Q: A lysine stands among the leucines of a helix in our target, an LOR/SDH bifunctional enzyme conserved domain-containing protein from Acidimicrobiia.

The target sequence: MTAARAKLELEGHIIDSLLLAKVLDEILDAGADYQILDVVIGRARGDHSRALLALTHPEGAGALDALCSRLAGHGVRRIPDG

The starting antibody Fv: VH: DVQLQESGPSLVKPSQTLSLTCSVTGDSVSRRAWSWIRKFPGNRLEYMGYVLSERIILYNPSLKSRISITRDTSKNQYYLDLNSVTTEDTATYYCANLLRGYWGQGTLVTVSA VL: DIVLTQSPATLSVTPGNSVSLSCRASQSVGNDLHWYQQKSHESPRLLIKFASKLQSGIPSRFSGSGSGTDFTLSINSVETEDFGMYFCQQDNSYPPTFGGGTKLEIK

Computed backbone of the complex, before any changes:
């Protein structure tokens, strides 16, 4: 099996709702790993925040695609590599 | 498997800073969000905040500007600083990975003159 | 902040009987309501996540139900080791908040 990689973006009230923390836990629970590539934090509680993630799944592209599909239910968007 | 252990003073004087350490084994402090929670006399629990990274830290607004949560990933530890304490800050303090339901054993901190 | 109201405050029960503990939220928390047991001088022990998901290592006599604002923790055939504090916790909205607890004690 060859590890597969993706870039993900999560945007909105992701810190105020604990959504970012919940997404990162789901990634780790699936046996994948993440790196936070960038974060733009809204300073007021009503402000929009955005996070860019690198995702690595050691079990390959099928497992990666399945995980990304589940994360899409939380509003996580997969970004084309480039 | 995952263990959290609080350490620090059990007695702090009013107006001083309460400083606690959480030592984590079985998981990495560089991953996931790590929280502080306190239990007052009378069993009321208050969530204090979390640290996820040096840029991603969120506090309970009830603590205003008095709280700081930081981490040291090389030691696999994270920290609580609570400034300008009063007797109302007397509580048992827990470190926790709340989303996964892992809590430390708790440490009683008494604020008294 | 979302207020979680637990009732009763104290519940006295004879071992072998069954009990239900209530947690009511001041606004909907969906299924983001979790149940803990805490005995004296111990850390909280997670029993139920997401209203009804029994956690690994927790006896099957524990079960949870409800959604939105009204939640119930049930203990079928209470055993002596079950006595202690039970509290609910929500993380649907920041900050996470906790119920005031129900003390389960021997009748």
């Amino acid at each position: 099996m060859t590890a597969a990689r993706a870039k993900l973006e999560l945007e909105g009230h992701i810190i105020d709702s604990l959504l970012l923390a919940k997404v990162l836990d789901e990634i780790l629970d699936a046996g994948a790993d993440y790196q936070i590539l960038d974060v733009v934090i809204g300073r007021a509680r009503g402000d929009h925040s955005r996070a860019l993630l690198a995702l690595t799944h050691p079990e390959g592209a099928g497992a990666l695609d399945a995980l990304c599909s589940r994360l899409a239910g939380h509003g996580v968007r997969r970004i084309p590599d480039g | 498997d995952v263990q959290l252990q609080e350490s620090g003073p059990s007695l702090v004087k009013p107006s001083q800073t309460l400083s606690l350490t959480c030592s984590v084994t079985g998981d990495s402090v560089s991953r996931r969000a790590w929280s502080w929670i306190r239990k007052f006399p009378g069993n009321r629990l208050e969530y204090m905040g979390y640290v996820l990274s040096e840029r991603i830290i969120l506090y309970n607004p009830s603590l205003k500007s008095r709280i700081s949560i930081t981490r040291d990933t090389s030691k696999n530890q994270y920290y609580l600083d609570l400034n300008s304490v009063t007797t109302e800050d007397t509580a048992t303090y827990y470190c926790a990975n709340l989303l996964r339901g892992y809590w430390g054993q708790g440490t009683l901190v008494t604020v008294s003159a | 902040d979302i207020v979680l109201t637990q009732s009763p405050a104290t519940l006295s029960v004879t071992p072998g009987n069954s009990v239900s503990l209530s947690c009511r939220a001041s606004q909907s928390v969906g299924n983001d309501l979790h149940w803990y047991q805490q005995k004296s001088h111990e850390s909280p022990r997670l029993l139920i996540k997401f209203a009804s998901k029994l956690q690994s290592g927790i006896p099957s006599r524990f079960s949870g139900s409800g959604s939105g604002t009204d939640f119930t923790l049930s203990i079928n055939s209470v055993e002596t080791e079950d006595f202690g504090m039970y509290f609910c916790q929500q993380d649907n909205s920041y900050p996470p908040t906790f119920g005031g607890g129900t003390k389960l004690e021997i009748k």

How should I read the comparisons?

A: Structures and binding effects alike come from computation, not measurement. HC and LC mark the antibody's heavy and light chains, each numbered sequentially; residues without either label are the target's.

Q: What happens with HC Ile56 to Tyr, HC Leu58 to Phe, HC Leu99 to Met and LC Tyr94 to Arg?

A: Both HC Ile56 and HC Leu58 touch Ile15, the former also Val39. HC Leu99 meets Ala21 and Lys22, and LC Tyr94 meets Asp16 and Leu18. The design is predicted to bind far more weakly. No reliable pose emerges to explain why.

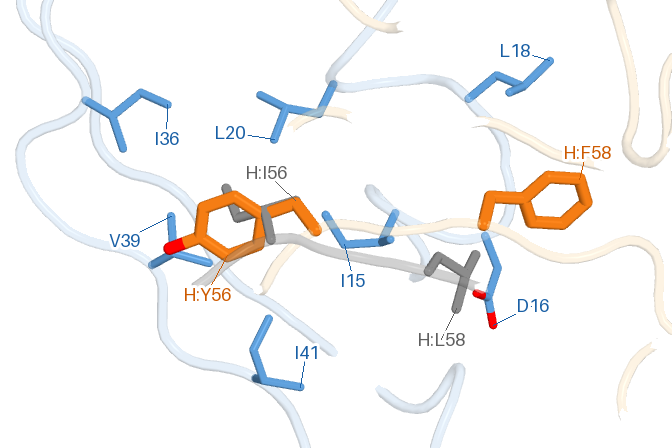
HC Ile56 to Tyr and HC Leu58 to Phe near Ile15 and Val39, with old side chains gray, new ones orange and target residues blue. In every panel, a dashed line is a polar contact in that particular model; the description keeps to bonds found in a majority of the models.

Q: And HC Arg31 to Gly with LC Asp91 to Asn?

A: HC Arg31, in CDR-H1, pairs with Asp33 and lies against Leu28 and Tyr34; LC Asp91 pairs with Lys22. These swaps are expected to hurt badly. Both new residues make backbone hydrogen bonds, but losing two salt bridges probably costs too much, even with LC Asp32 picking up Lys22.

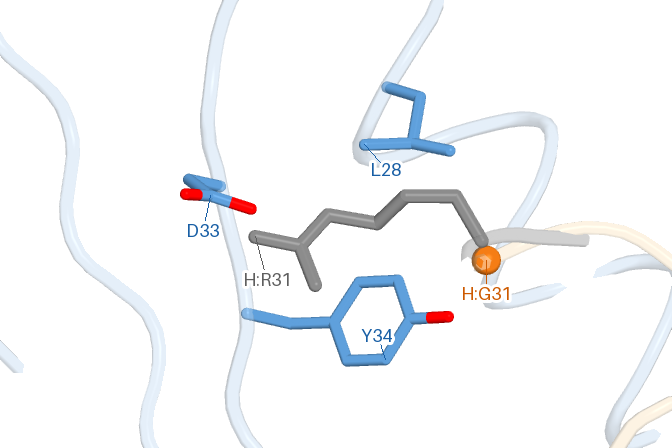
HC Arg31 to Gly beside Leu28, Asp33 and Tyr34.

Q: What about HC Arg31 to Lys alone?

A: This replaces the same partner of Asp33, and is predicted to bind more tightly. Lysine keeps the salt bridge and hydrogen-bonds to Tyr34's backbone, so its compact charged tip may fit this strand better. This becomes the working design.

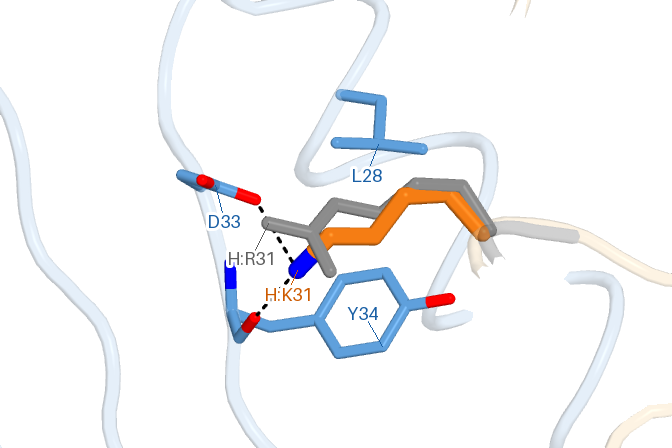
HC Arg31 to Lys beside Asp33 and Tyr34.

Q: How about HC Leu58 to Tyr, with LC Ser93 to Pro, LC Tyr94 to Ser and LC Pro95 to Ser?

A: HC Leu58 now rests on Asp16. Of the three CDR-L3 residues, only LC Tyr94 makes steady contact, with Ser17 and Leu18. The set is expected to help and is carried forward. HC Tyr58 stays on Asp16, LC Pro93 and LC Ser94 only graze the target, and LC Ser95 hydrogen-bonds to Asp16, backbone to backbone. Proline cannot donate that bond, a plausible explanation, though no swap is isolated.

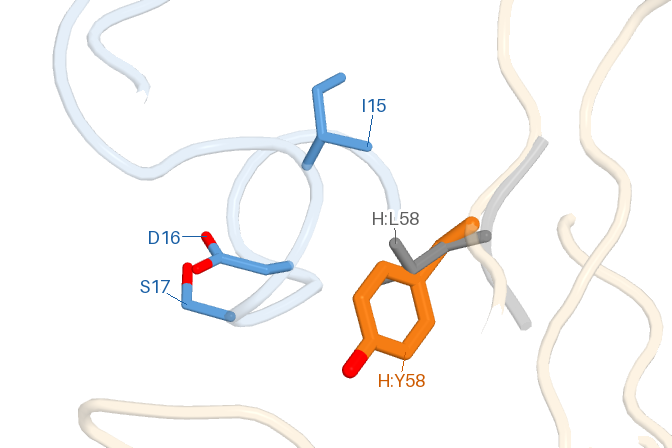
HC Leu58 to Tyr near Ile15 and Asp16.

Q: Suppose HC Ile56 goes to Tyr and HC Tyr58 to His?

A: These CDR-H2 residues cover Leu20 and Val39, and Asp16, respectively. The pair is expected to hurt. Both new rings reach Ile15, but HC Tyr56 trades Leu20 for Ile36, and HC Tyr50 loses its packing on Ile15. Crowding may be responsible.

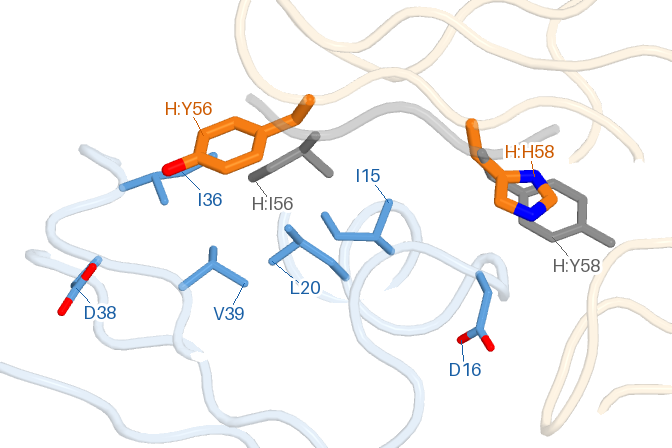
HC Ile56 to Tyr and HC Tyr58 to His around Ile15, Asp16 and Val39.

Q: What of HC Arg32 to Met, HC Ala33 to Leu, HC Ile56 to Val and LC Ser94 to Phe?

A: HC Arg32 bridges Asp25 and Asp29, and HC Ile56 covers Leu20 and Val39. HC Ala33 brushes Ala21, as LC Ser94 does Asp16 and Ser17. This design is predicted to bind much more weakly, with no dependable pose. Lost charge or added bulk could contribute.

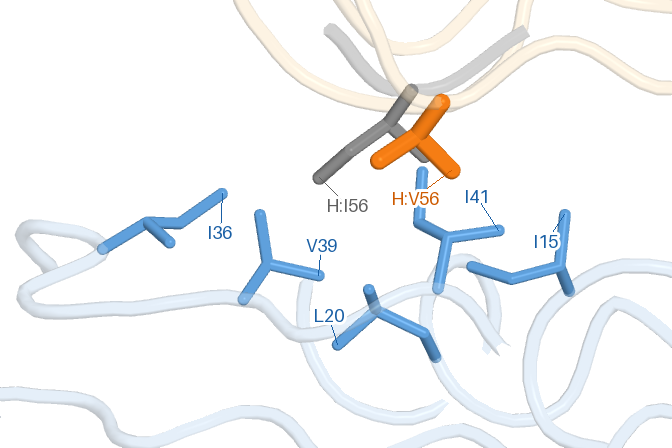
HC Ile56 to Val near Leu20 and Val39, overlaid on the earlier design's pose.

Q: And HC Tyr50 to Phe, HC Leu52 to Ile, HC Leu99 to Met and LC Asp32 to Thr?

A: HC Tyr50 hydrogen-bonds to Ile15's backbone, HC Leu52 covers Leu20 and Leu24, HC Leu99 spans Leu18, Ala21 and Lys22, and LC Asp32 skims Lys22. Together they are expected to hurt. Phenylalanine lacks the bonding hydroxyl and methionine retains only Lys22; either loss could matter.

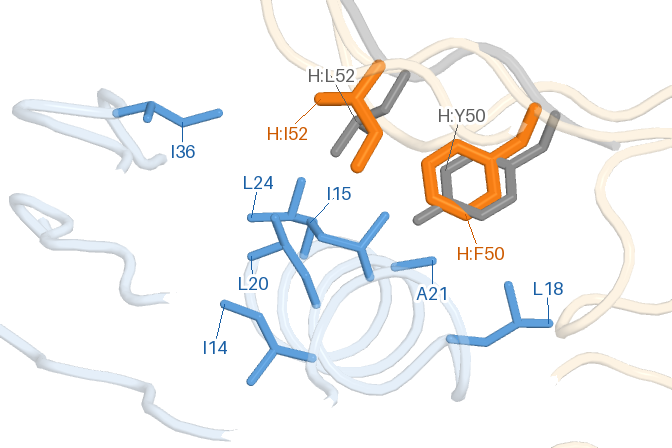
HC Tyr50 to Phe and HC Leu52 to Ile near Ile15, Leu18, Leu20 and Leu24.

Q: What does HC Tyr58 to Phe do?

A: The tyrosine lies on Asp16. Predicted binding hardly changes. Phenylalanine sits there too, so the hydroxyl seems dispensable. The working design stays.

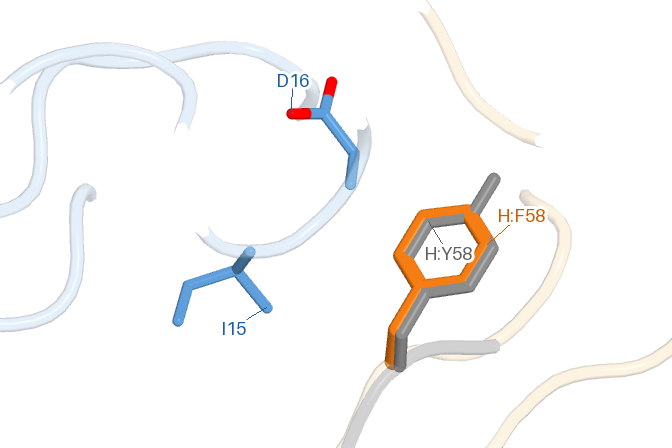
HC Tyr58 to Phe beside Asp16.

Q: How about HC Lys31 to His, HC Arg32 to Ile, HC Tyr58 to Lys and LC Ser94 to His?

A: The first two bridge Asp33, Asp25 and Asp29; the others lie by Asp16. The design is predicted to bind far more weakly. CDR-H1 loses all three salt bridges, which probably outweighs new ones elsewhere, including HC Lys58 with Asp16.

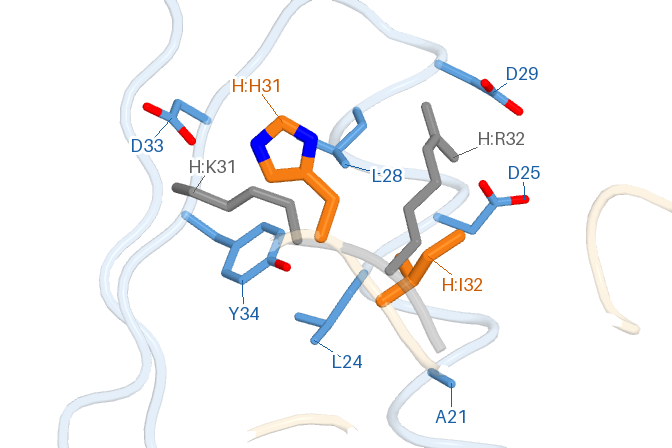
HC Lys31 to His and HC Arg32 to Ile facing Asp25, Asp29 and Asp33.

Q: And LC Asn92 to Tyr?

A: The asparagine just grazes Lys22. The swap is expected to make little difference and is not kept. Tyrosine reaches Leu19, but LC Asp91 loses some contact with Lys22, perhaps offsetting that.

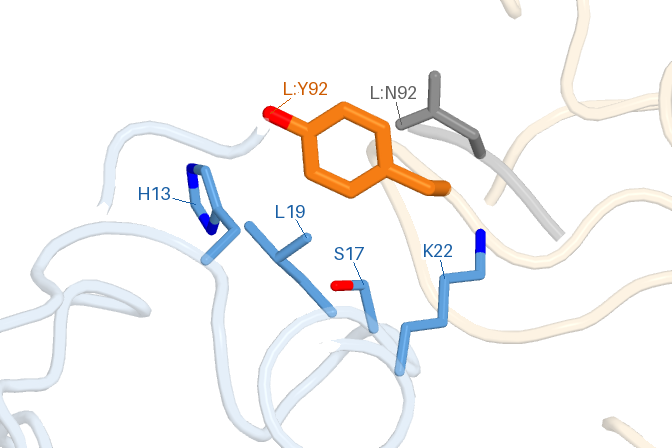
LC Asn92 to Tyr near Leu19 and Lys22.

Q: What about HC Leu99 to Gln?

A: This CDR-H3 leucine lies across Leu18, Ala21 and Lys22. Replacing it is expected to hurt. Glutamine touches Lys22 and Asp25 but leaves Leu18 and Ala21, suggesting that this patch prefers a branched hydrophobic side chain.

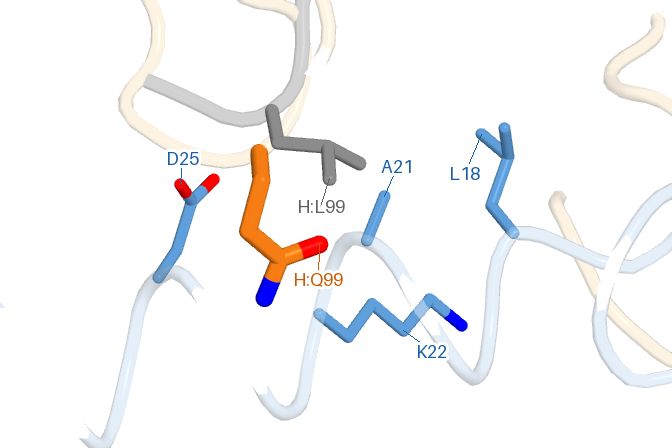
HC Leu99 to Gln near Leu18, Ala21, Lys22 and Asp25.

Q: Suppose HC Tyr50 goes to Trp and LC Pro93 to Thr?

A: HC Tyr50 bonds to Ile15's backbone and packs against Ile15 and Leu18; LC Pro93 brushes Ser17. The result is predicted to bind much more weakly. Threonine still brushes Ser17, while tryptophan keeps the packing without the hydrogen bond. As with phenylalanine, the missing hydroxyl is a suspect.

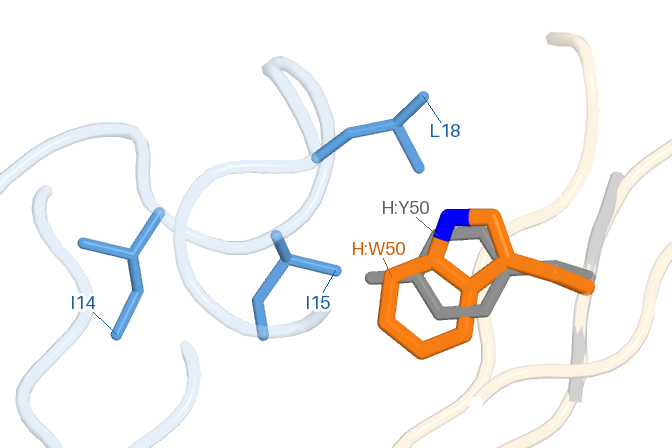
HC Tyr50 to Trp beside Ile15 and Leu18.

Q: And HC Val29 to Ile with LC Asn92 to Tyr?

A: HC Val29 has no steady target contact, and LC Asn92 grazes Lys22. This pair is predicted to bind more tightly and joins the working design. LC Tyr92 again reaches Leu19, while HC Ile29 stays off the target. Since the tyrosine alone is neutral, the isoleucine seems to matter, perhaps by shaping CDR-H1; its contacts offer no explanation.

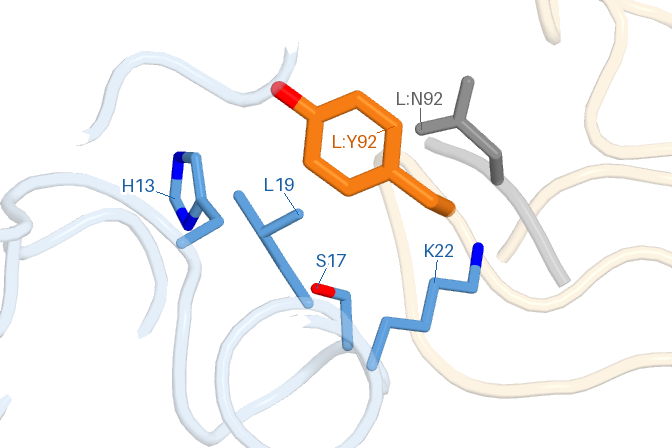
LC Asn92 to Tyr beside Leu19 and Lys22.

Q: What about HC Tyr58 to Asn?

A: The ring now touches Ile15 and Asp16. Binding is expected to stay about level. Asparagine keeps only Asp16, so the ring appears optional. The working design stands.

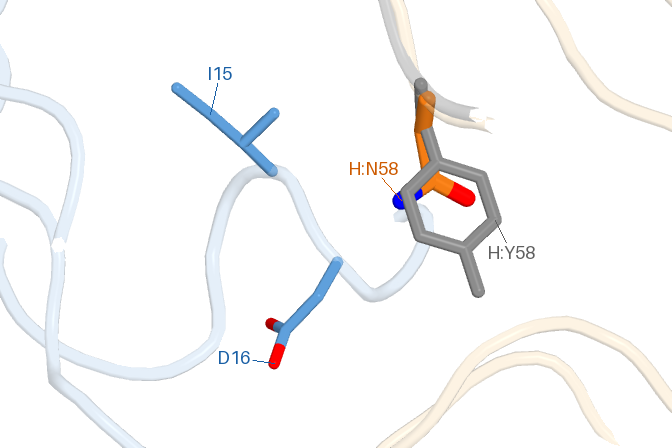
HC Tyr58 to Asn near Ile15 and Asp16.

Q: How about HC Arg100 to Asn with LC Tyr92 to Ile?

A: HC Arg100 skims Asp25, and LC Tyr92 rests on Leu19. The swaps are expected neither to help nor hurt, and are dropped. Asparagine hydrogen-bonds to Asp25 and isoleucine adds Leu18 and Lys22, but LC Asp91 loses its salt bridge, possibly cancelling those gains.

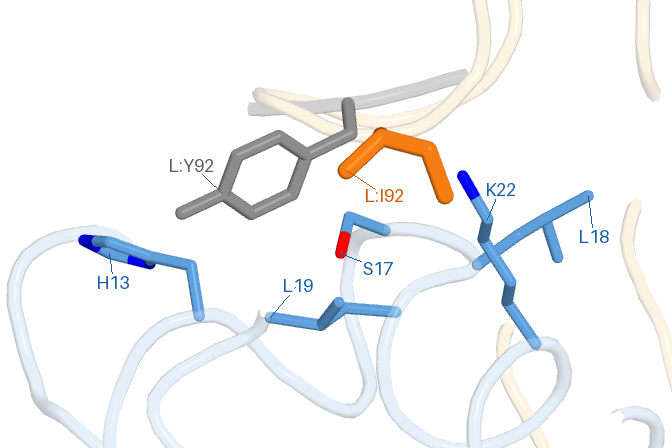
LC Tyr92 to Ile near Leu18, Leu19 and Lys22.

Q: And HC Tyr58 to Gly?

A: That strips the side chain from Ile15 and Asp16. Predicted binding is about the same, and the tyrosine stays. Glycine scarcely meets Ile15, so this position seems to contribute little. LC Ser95's backbone bond also disappears, casting doubt on its importance.

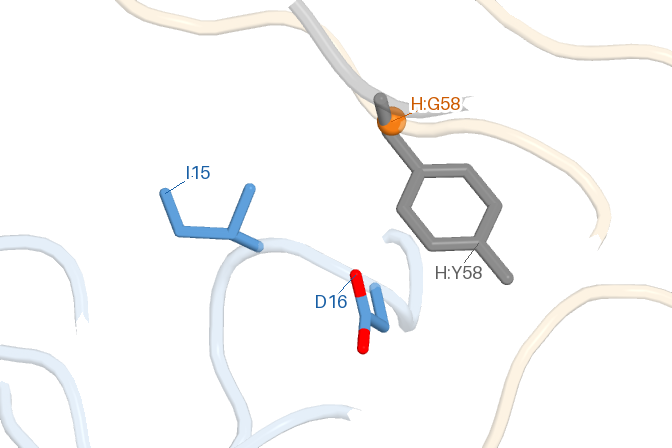
HC Tyr58 to Gly near Ile15 and Asp16.

Q: What of HC Leu52 to Trp, with LC Tyr92 to Gln, LC Pro93 to Ser and LC Ser95 to Arg?

A: HC Leu52 covers Leu20 and Leu24. The LC residues respectively touch Leu19, brush His13 and Ser17, and bond to Asp16. The set is expected to hurt greatly. Tryptophan leaves Leu20 and reaches Tyr34, where HC Lys31 loses contacts, while LC Arg95 approaches Arg45. Crowding and charge repulsion are both plausible.

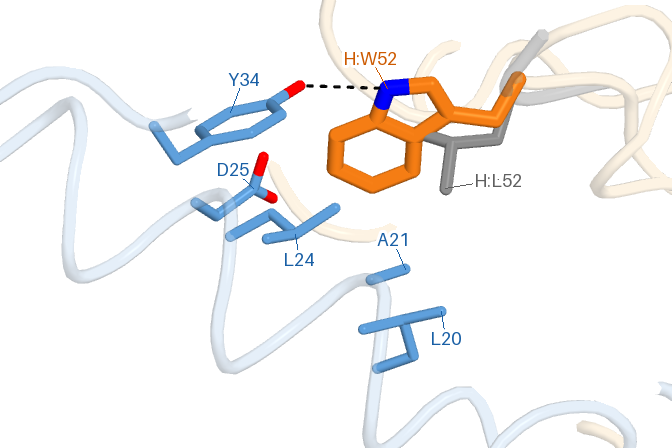
HC Leu52 to Trp near Leu20, Leu24 and Tyr34.

Q: And HC Arg32 to Lys with LC Tyr92 to Ser?

A: HC Arg32 bridges Asp25 and Asp29 and touches Leu28; LC Tyr92 meets Leu19. Little change in binding is predicted, so neither swap is kept. Serine leaves Leu19 and lysine retains only Leu28, but HC Arg100 takes over Asp25, which may compensate.

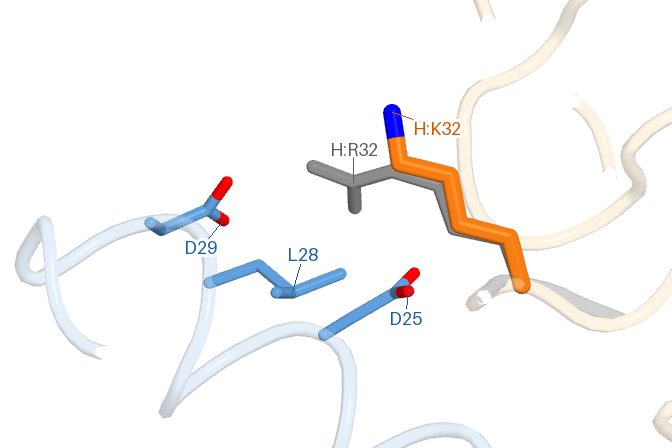
HC Arg32 to Lys near Asp25, Leu28 and Asp29.

Q: Which design comes out best?

A: The one with HC Ile29, HC Lys31, HC Tyr58, LC Tyr92, LC Pro93, LC Ser94 and LC Ser95. It is predicted to bind far more tightly than the start, with a confidently modelled interface.

Its sequence: VH: DVQLQESGPSLVKPSQTLSLTCSVTGDSISKRAWSWIRKFPGNRLEYMGYVLSERIIYYNPSLKSRISITRDTSKNQYYLDLNSVTTEDTATYYCANLLRGYWGQGTLVTVSA VL: DIVLTQSPATLSVTPGNSVSLSCRASQSVGNDLHWYQQKSHESPRLLIKFASKLQSGIPSRFSGSGSGTDFTLSINSVETEDFGMYFCQQDYPSSPTFGGGTKLEIK

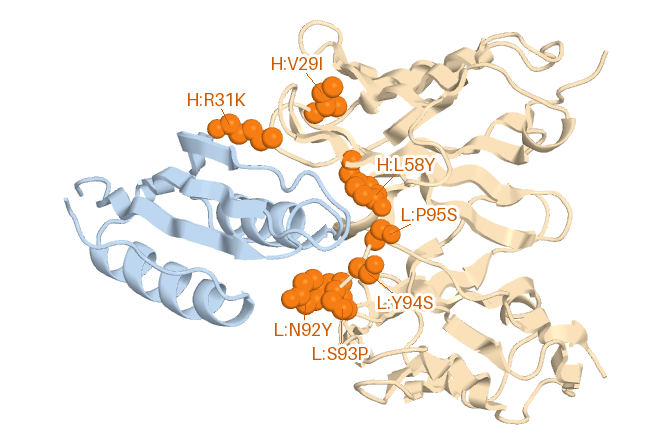
The final complex, target pale blue and binder pale orange, with side chains that differ from the start as orange spheres.

Q: So what does this target want?

A: The predictions favor positive charge facing Asp25, Asp29 and Asp33, with lysine at HC 31 and arginine or lysine at HC 32, and aspartates at LC 32 and LC 91 facing Lys22. They favor aliphatic side chains at HC 52, HC 56 and HC 99 against the hydrophobic face around Leu18, Leu20 and Leu24, and HC Tyr50 bonding to Ile15's backbone. Keep HC Ile29 and the revised CDR-L3; HC 58 and LC 92 look tolerant.

Avoid a polar residue at HC 99. With less certainty, because those swaps come in groups, avoid uncharged residues at HC 31 and HC 32, replacing HC Tyr50, large rings at HC 52 or HC 56, and positive charge near Arg45.